Client: What is the target, and where does the binder sit?

Consultant: It is the ubiquitin and WLM domain-containing metalloprotease SPCC1442.07c from Schizosaccharomyces pombe, possibly just one domain of it. The site spans strands and loops that mix acidic, polar and hydrophobic side chains. All structures and binding effects here are computed estimates, untested by experiment.

Client: The target sequence is: GSIYTFNELVVLDYPHKDRALRYLERLRDDTGIKKIMDSHRWTVPLLSEMDPAEHTRHDSKTLGLNHNQGAHIELRLRTDRYDGFRDYKTVKSTLIHQLTHNVHGEHDSSFWELFRQLTKEADAADLL

The starting binder, a nanobody, is: EVQLVESGGGLVQAGGSLRLSCVASGITIKNAYMAWYRQPPGNERDWVATIGQKGTYYADSVKGRFTVSRDNAKNTLYLQMNSLEPEDTATYYCWDIQRYIWGQGTLVTVSS

Backbone model:
């Protein structure tokens, strides 16, 4: 298989963790995600579930984090520590947002241009 | 009471070596996804290394100089740090990724 992928998929030790793991597997194996990873030659050592209680700010929730330009990406898969799983399209879009941080740290015009490009690439791959 | 306790930090001359330990209690770290992070003075926390089930992974800045490992019998995660440079000065933390547990940190100071 391609080396441009997520090497380790890690979920938290909460109820329904097999569903959380299948969620990350679905993202890893998503045709669009695979296409953009291959095209940009990205290898991410660790893709993991973010604790639903962590990184909640007063005016927003952080839905994902990118550590050290793709060394470790965290995704908030659920709204609680039980079975409140978030919509797939939302989480996939969050992953693309985090992958954009492999290149651009700030949310400037270059960041949003790349984010739109990656989204188009992923959408186009899904239609094939 | 689940804890991760780092130790082995200290003052070392550039070019030297240190071995950090992270002892787990209340949990078993066999086959656990574990990581080392560091926080340089006045800076944000940076990823150093991860030990997973498929391999070990390192930040480019430490690759070839640092080695992460674990001793299941001692329930301990290690970070062997060789060829240390002043830029490696930081508080080093271990992290159990699945349980979302961080240690308290151990300070490493590398002098020129």
């Amino acid at each position: 298989g391609s080396i441009y992928t997520f090497n380790e998929l890690v979920v938290l030790d909460y109820p329904h963790k097999d569903r959380a793991l299948r969620y990350l597997e679905r993202l890893r194996d998503d045709t669009g995600i695979k296409k953009i990873m291959d095209s940009h030659r990205w290898t991410v050592p660790l893709l993991s579930e973010m604790d639903p209680a962590e990184h909640t700010r007063h005016d927003s929730k952080t839905l994902g984090l990118n550590h050290n330009q793709g060394a470790h990406i965290e995704l908030r898969l659920r709204t609680d520590r039980y079975d409140g799983f978030r919509d797939y399209k939302t989480v996939k879009s969050t992953l693309i947002h985090q992958l954009t941080h492999n290149v651009h740290g700030e949310h400037d015009s270059s960041f949003w241009e790349l984010f739109r490009q990656l989204t188009k690439e992923a959408d186009a791959a899904d239609l094939l | 009471e689940v804890q991760l306790v780092e130790s082995g930090g200290g003052l070392v001359q550039a070019g030297g070596s240190l071995r950090l330990s992270c002892v787990a209690s209340g949990i078993t770290i066999k086959n656990a996804y574990m990581a080392w992070y560091r926080q340089p003075p006045g800076n944000e926390r940076d990823w150093v290394a991860t030990i997973g089930q498929k391999g070990t992974y390192y930040a480019d800045s430490v690759k070839g100089r640092f080695t992460v490992s674990r001793d299941n019998a001692k329930n301990t995660l290690y970070l062997q740090m060789n060829s240390l440079e002043p830029e490696d000065t930081a508080t080093y933390y271990c992290w159990d990724i699945q349980r979302y547990i961080w240690g308290q940190g151990t300070l490493v100071t590398v002098s020129s």

Numbering runs sequentially along each chain, without an antibody scheme. Each candidate is compared with the parent, the best design so far. What happens with the binder replacements Y33→L in CDR1 and Y100→S in CDR3?

Consultant: Predicted binding is weaker. In the parent, Y33 rests against target E8 and V10, while Y100 lies against target L12, D51 and E54 and hydrogen-bonds to E74. Removing both rings plausibly costs contact surface, but the candidate cannot be placed reliably, and neither replacement can be blamed alone.

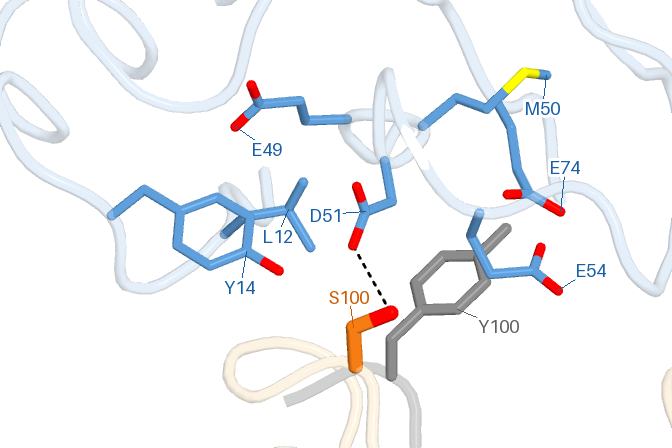
Binder Y100→S near target L12, D51, E54 and E74, with the old side chain gray, the new one orange and target residues blue. The close-ups each come from a single predicted structure, whose polar contacts are dashed; a bond that most other predictions lack is treated as absent in the text.

Client: What about Q53→R in CDR2?

Consultant: Predicted binding is essentially unchanged, so the parent stays. Both residues hydrogen-bond to target E8 through their backbone, which needs no particular side chain. Arginine's positive charge finds no salt bridge.

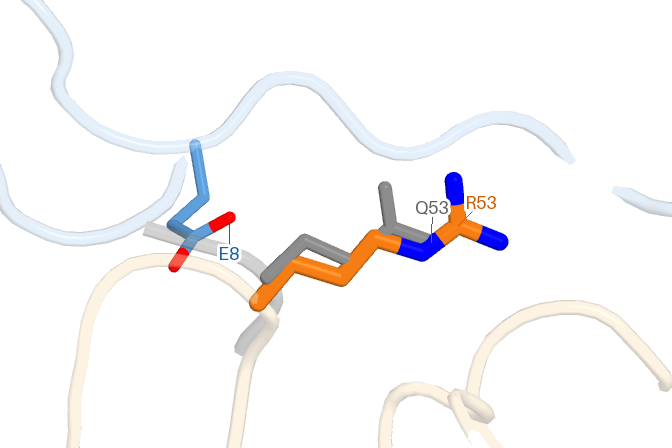
Binder Q53→R beside target E8.

Client: And Y57→L in CDR2 with Q98→V in CDR3?

Consultant: The pair is predicted to impair binding. Y57 touches target N7, E8 and P45 and hydrogen-bonds to E8; leucine, shorter and without a hydroxyl, reaches only P45. V98 keeps the backbone bond to target D13 but leans on D13 instead of V10. Backbone bonds from binder W47 to target N68 and binder Q53 to target E8 also disappear, although W47 gains contact with target H67. These polar losses may explain the result.

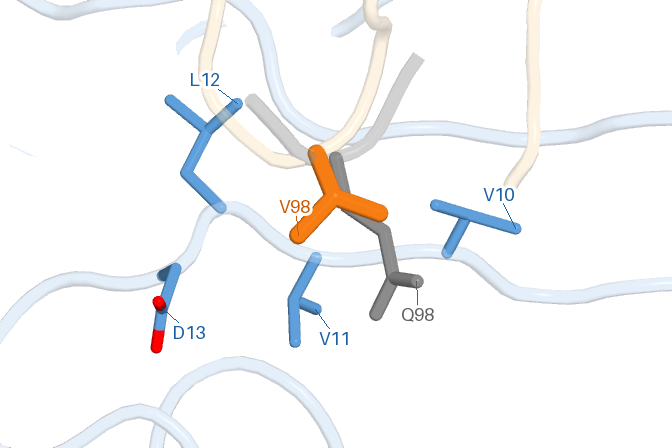
Binder Q98→V beside target V10, V11, L12 and D13.

Client: How do G52→K in CDR2 and W95→Y in CDR3 fare?

Consultant: Predicted binding is much weaker, with no trustworthy binding arrangement. G52 only grazes target E8, and W95 lies against target H72. Lysine might crowd a place that suits tiny glycine, or tyrosine might fit poorly against H72; the pair cannot separate these possibilities.

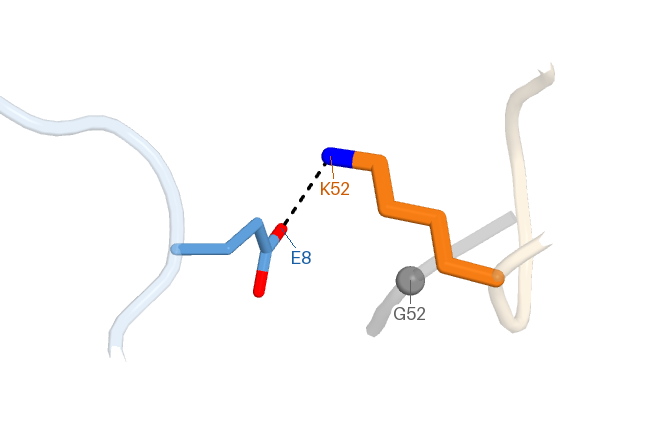
Binder G52→K near target E8.

Client: What does Q98→N do by itself?

Consultant: It is predicted to improve binding, and this candidate becomes the parent. Glutamine touches target V10; asparagine, one carbon shorter, instead hydrogen-bonds to the backbone of target V11, while retaining the backbone-to-backbone bond with D13. Binder I97 now meets target V10, and binder W95 reaches target E74. The shorter amide seems to suit this stretch of exposed backbone.

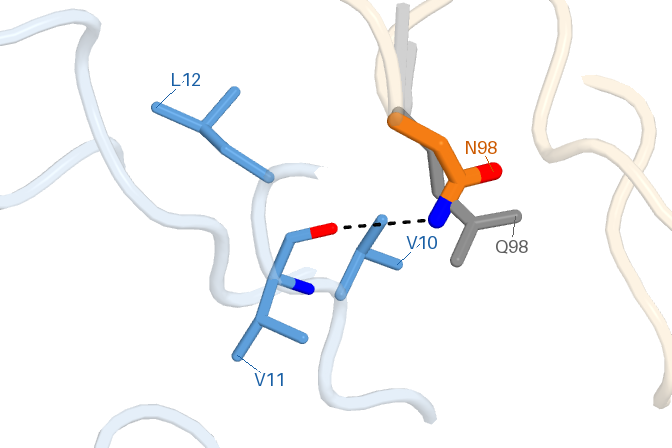
Binder Q98→N beside target V10, V11 and L12.

Client: Suppose N98→Q is combined with Y100→G?

Consultant: That is predicted to impair binding. Glutamine gives up the bond to target V11 and returns to V10. Glycine loses everything Y100 provides in this parent: contact with target L12, M50, D51 and E54, and the hydrogen bond to E74. Binder W95 and I97 also lose contacts, and a new one between binder W102 and target R57 apparently does not compensate.

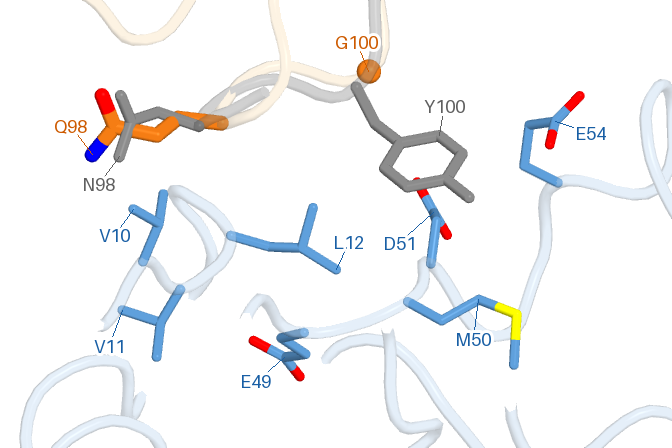
Binder N98→Q and Y100→G near target V10, V11, L12, M50, D51 and E54.

Client: What about R99→L with Y100→L, both in CDR3?

Consultant: Predicted binding is far weaker, and the candidate's placement is too uncertain to give contacts. R99 only brushes target D13, but its charge may complement this acidic area. Leucine at 100 offers neither a broad ring nor a hydroxyl for target E74. Either loss could matter.

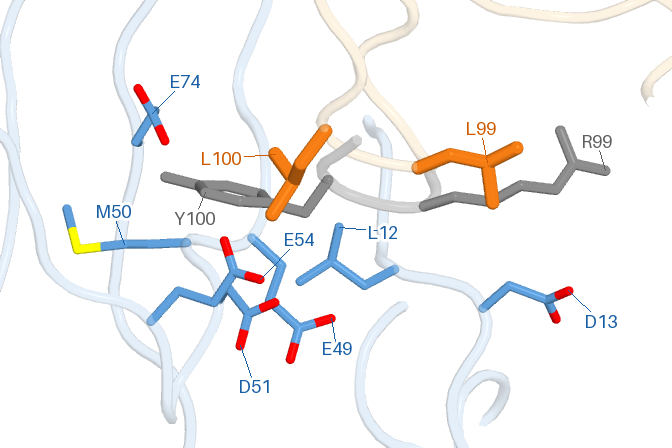
Binder R99→L and Y100→L near target L12, D13, D51, E54 and E74.

Client: And G55→H in CDR2 with Y100→Q?

Consultant: These are predicted to impair binding severely, again without a dependable model of the complex. G55 makes only glancing contact with target E8. Glutamine can form hydrogen bonds but lacks the flat ring that Y100 lays against target L12 and M50. Position 100 is a recurring suspect, though histidine's share is unknown.

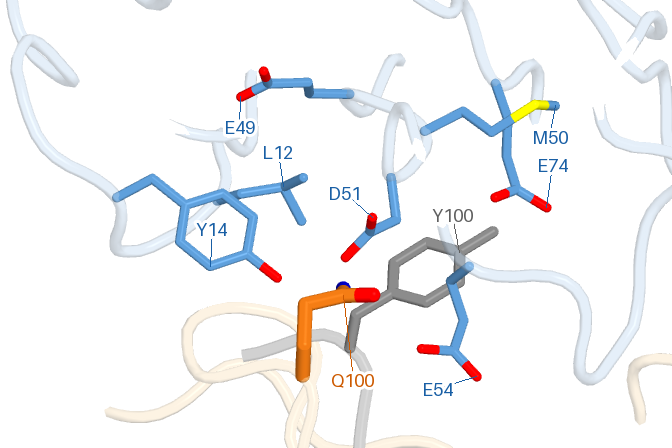
Binder Y100→Q near target L12, M50, D51, E54 and E74.

Client: What does Y33→L do alone?

Consultant: Predicted binding is weaker. Leucine still touches target E8 and V10 but lacks the hydrogen bond Y33 makes to E8 in this parent. Binder Y37, W95 and Y100 also lose contact with target H67, E74 and M50, respectively. The branched side chain may seat the binder differently, though which loss matters is unclear.

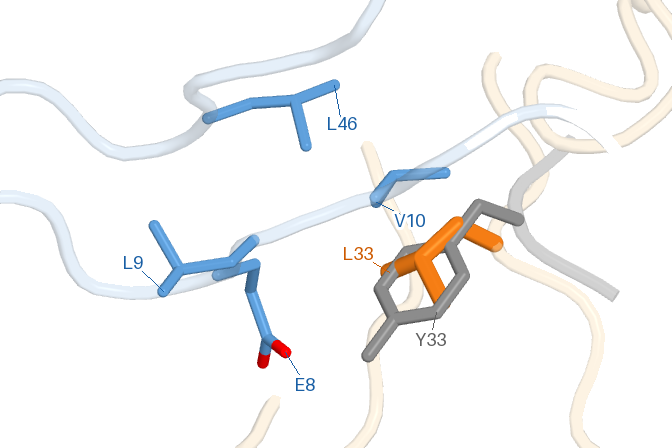
Binder Y33→L near target E8, L9, V10 and L46.

Client: How about Y33→N with W95→S?

Consultant: Predicted binding stays about level, and the parent is retained. N33 touches only target V10, and S95 abandons tryptophan's contacts with target H72 and E74. Binder G55 gains a backbone bond to target E8, while binder Y37 leaves target H67. The contacts do not explain this tolerance, but neither ring appears indispensable.

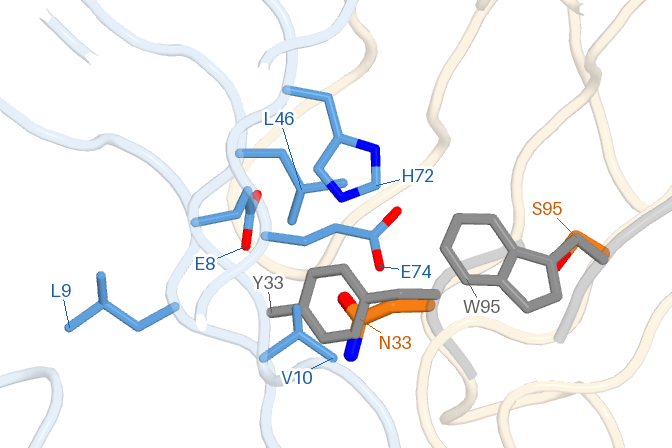
Binder Y33→N and W95→S near target E8, V10, H72 and E74.

Client: What follows from Y57→R and Y100→F?

Consultant: Together they are predicted to impair binding. R57 keeps contact with target E8 and P45, replacing tyrosine's hydrogen bond to E8 with a salt bridge. F100 preserves the ring's contacts but cannot hydrogen-bond to target E74, and binder K54 loses its backbone bond to target E8. The hydroxyls may matter, although their effects are not separated.

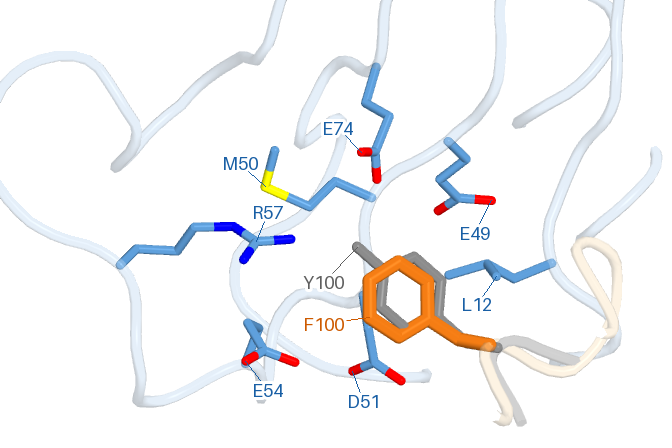
Binder Y100→F near target L12, M50, D51, E54 and E74.

Client: And Y33→F with T50→I in CDR2?

Consultant: Predicted binding is stronger, making this the new parent. F33 stays against target E8 and V10 without the hydrogen bond, so that bond seems dispensable. T50 scarcely reaches target L46, whereas isoleucine settles against it, a natural pairing of hydrophobic side chains. Binder G55 also gains a backbone bond to target E8. Neither replacement earns the credit alone.

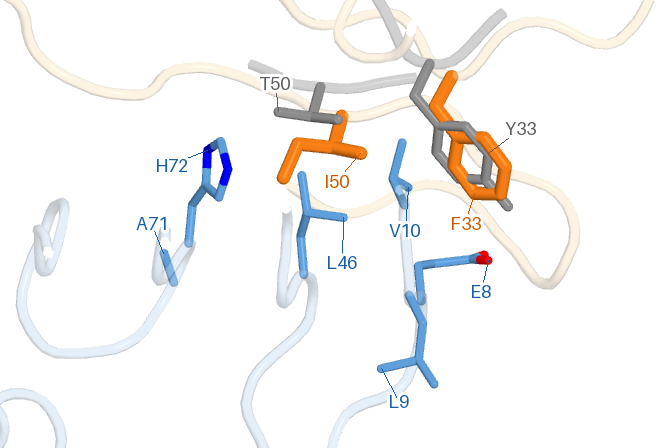
Binder Y33→F and T50→I near target E8, V10 and L46.

Client: What about N31→G and A32→S in CDR1?

Consultant: There is no appreciable change in predicted binding, so the parent stays. Neither position has lasting contact with the target before or after, which probably explains the indifference.

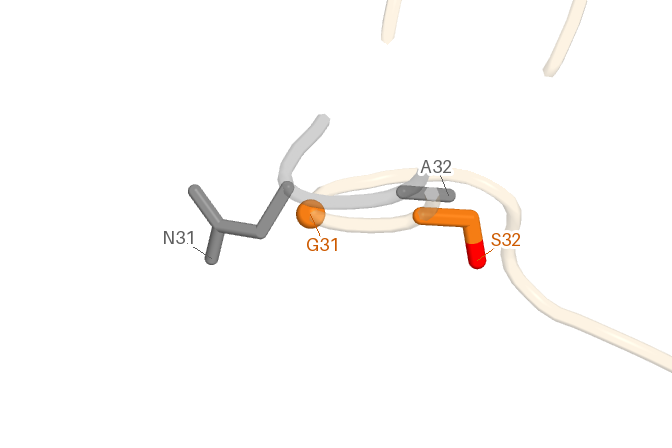
Binder N31→G and A32→S, with no target residue close enough to draw.

Client: What if A32→S comes with I50→V?

Consultant: This pair is predicted to improve binding and is carried forward. S32 remains off the target, and valine keeps isoleucine's contact with target L46 using one carbon fewer. Binder K54 also no longer lies near the like charge of target R28. A neater fit or less repulsion could help, but the contacts do not settle the cause.

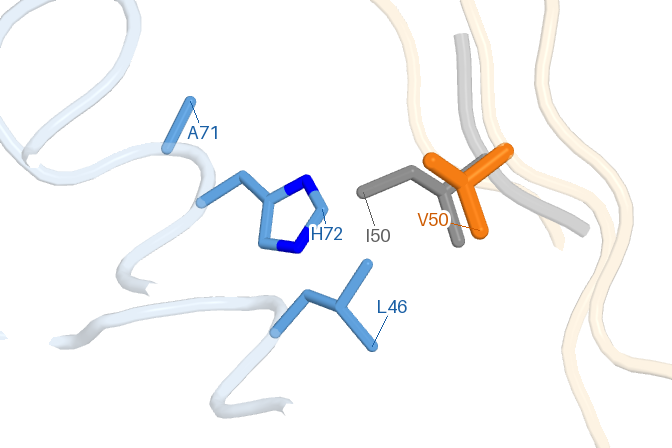
Binder I50→V near target L46, A71 and H72.

Client: How do N98→Y and Y100→F fare?

Consultant: Predicted binding is much weaker. Y98 keeps the backbone bond to target D13 and adds hydrogen bonds to D13 and K17, but loses the one to V11. F100 touches only target L12 and D51, giving up M50, E54 and the bond to E74. The bulkier residue at 98 may displace the loop; new hydrogen bonds do not necessarily repay those lost.

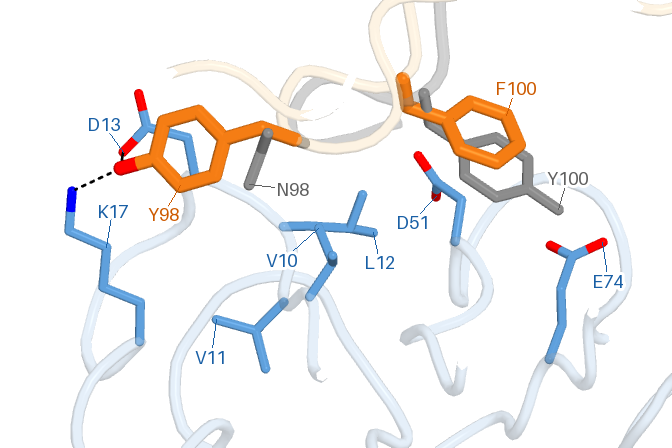
Binder N98→Y and Y100→F near target V11, L12, D13, K17, D51 and E74.

Client: And K54→R with G55→H in CDR2?

Consultant: The combination is predicted to improve binding and becomes the parent. K54 hydrogen-bonds to the backbone of target N7 and bonds to E8 through its own backbone, whereas R54 makes no persistent contact. H55, like glycine, just skims target E8, and binder Q53 loses its backbone bond there. The contacts do not explain the gain. Histidine's tolerance here does suggest that Y100→Q was the problem in their earlier pairing.

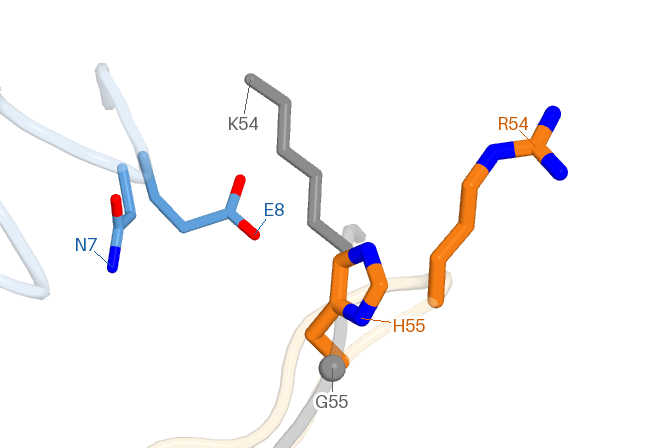
Binder K54→R and G55→H near target N7 and E8.

Client: Which design is best overall?

Consultant: That last candidate, which carries A32→S, Y33→F, T50→V, K54→R, G55→H and Q98→N relative to the start. Its predicted binding is far stronger than the starting design's, and its interface is modeled with confidence.

Its sequence is: EVQLVESGGGLVQAGGSLRLSCVASGITIKNSFMAWYRQPPGNERDWVAVIGQRHTYYADSVKGRFTVSRDNAKNTLYLQMNSLEPEDTATYYCWDINRYIWGQGTLVTVSS

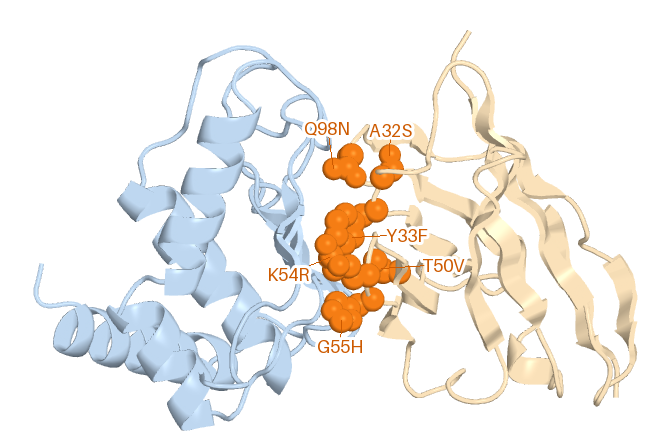
The final complex, with the target pale blue, the binder pale orange and side chains differing from the start as orange spheres.

Client: What does this target want from a binder?

Consultant: In CDR3, the predictions favor asparagine at 98, bonding to the backbone of target V11 and D13; this is the one gain traced to a single replacement. They also favor tyrosine at 100, covering target L12, M50, D51 and E54 and bonding to E74. Every candidate replacing it has weaker predicted binding, though each carries another replacement too.

Elsewhere, they favor binder Y57 against target N7, E8 and P45, a compact hydrophobic residue such as valine at 50 against target L46, and phenylalanine at 33 against target E8 and V10, although asparagine is tolerated there alongside S95. Framework Y37 and W47 engage target H67, N68, A71 and H72 and are never varied. Binder W95 and I97 add contacts, and R54 with H55 is favored for unclear reasons.

The predictions argue against leucine at 33 and, less certainly because those replacements come in pairs, against lysine at 52, leucine at 99, valine or tyrosine at 98, and giving up either Y57 or Y100.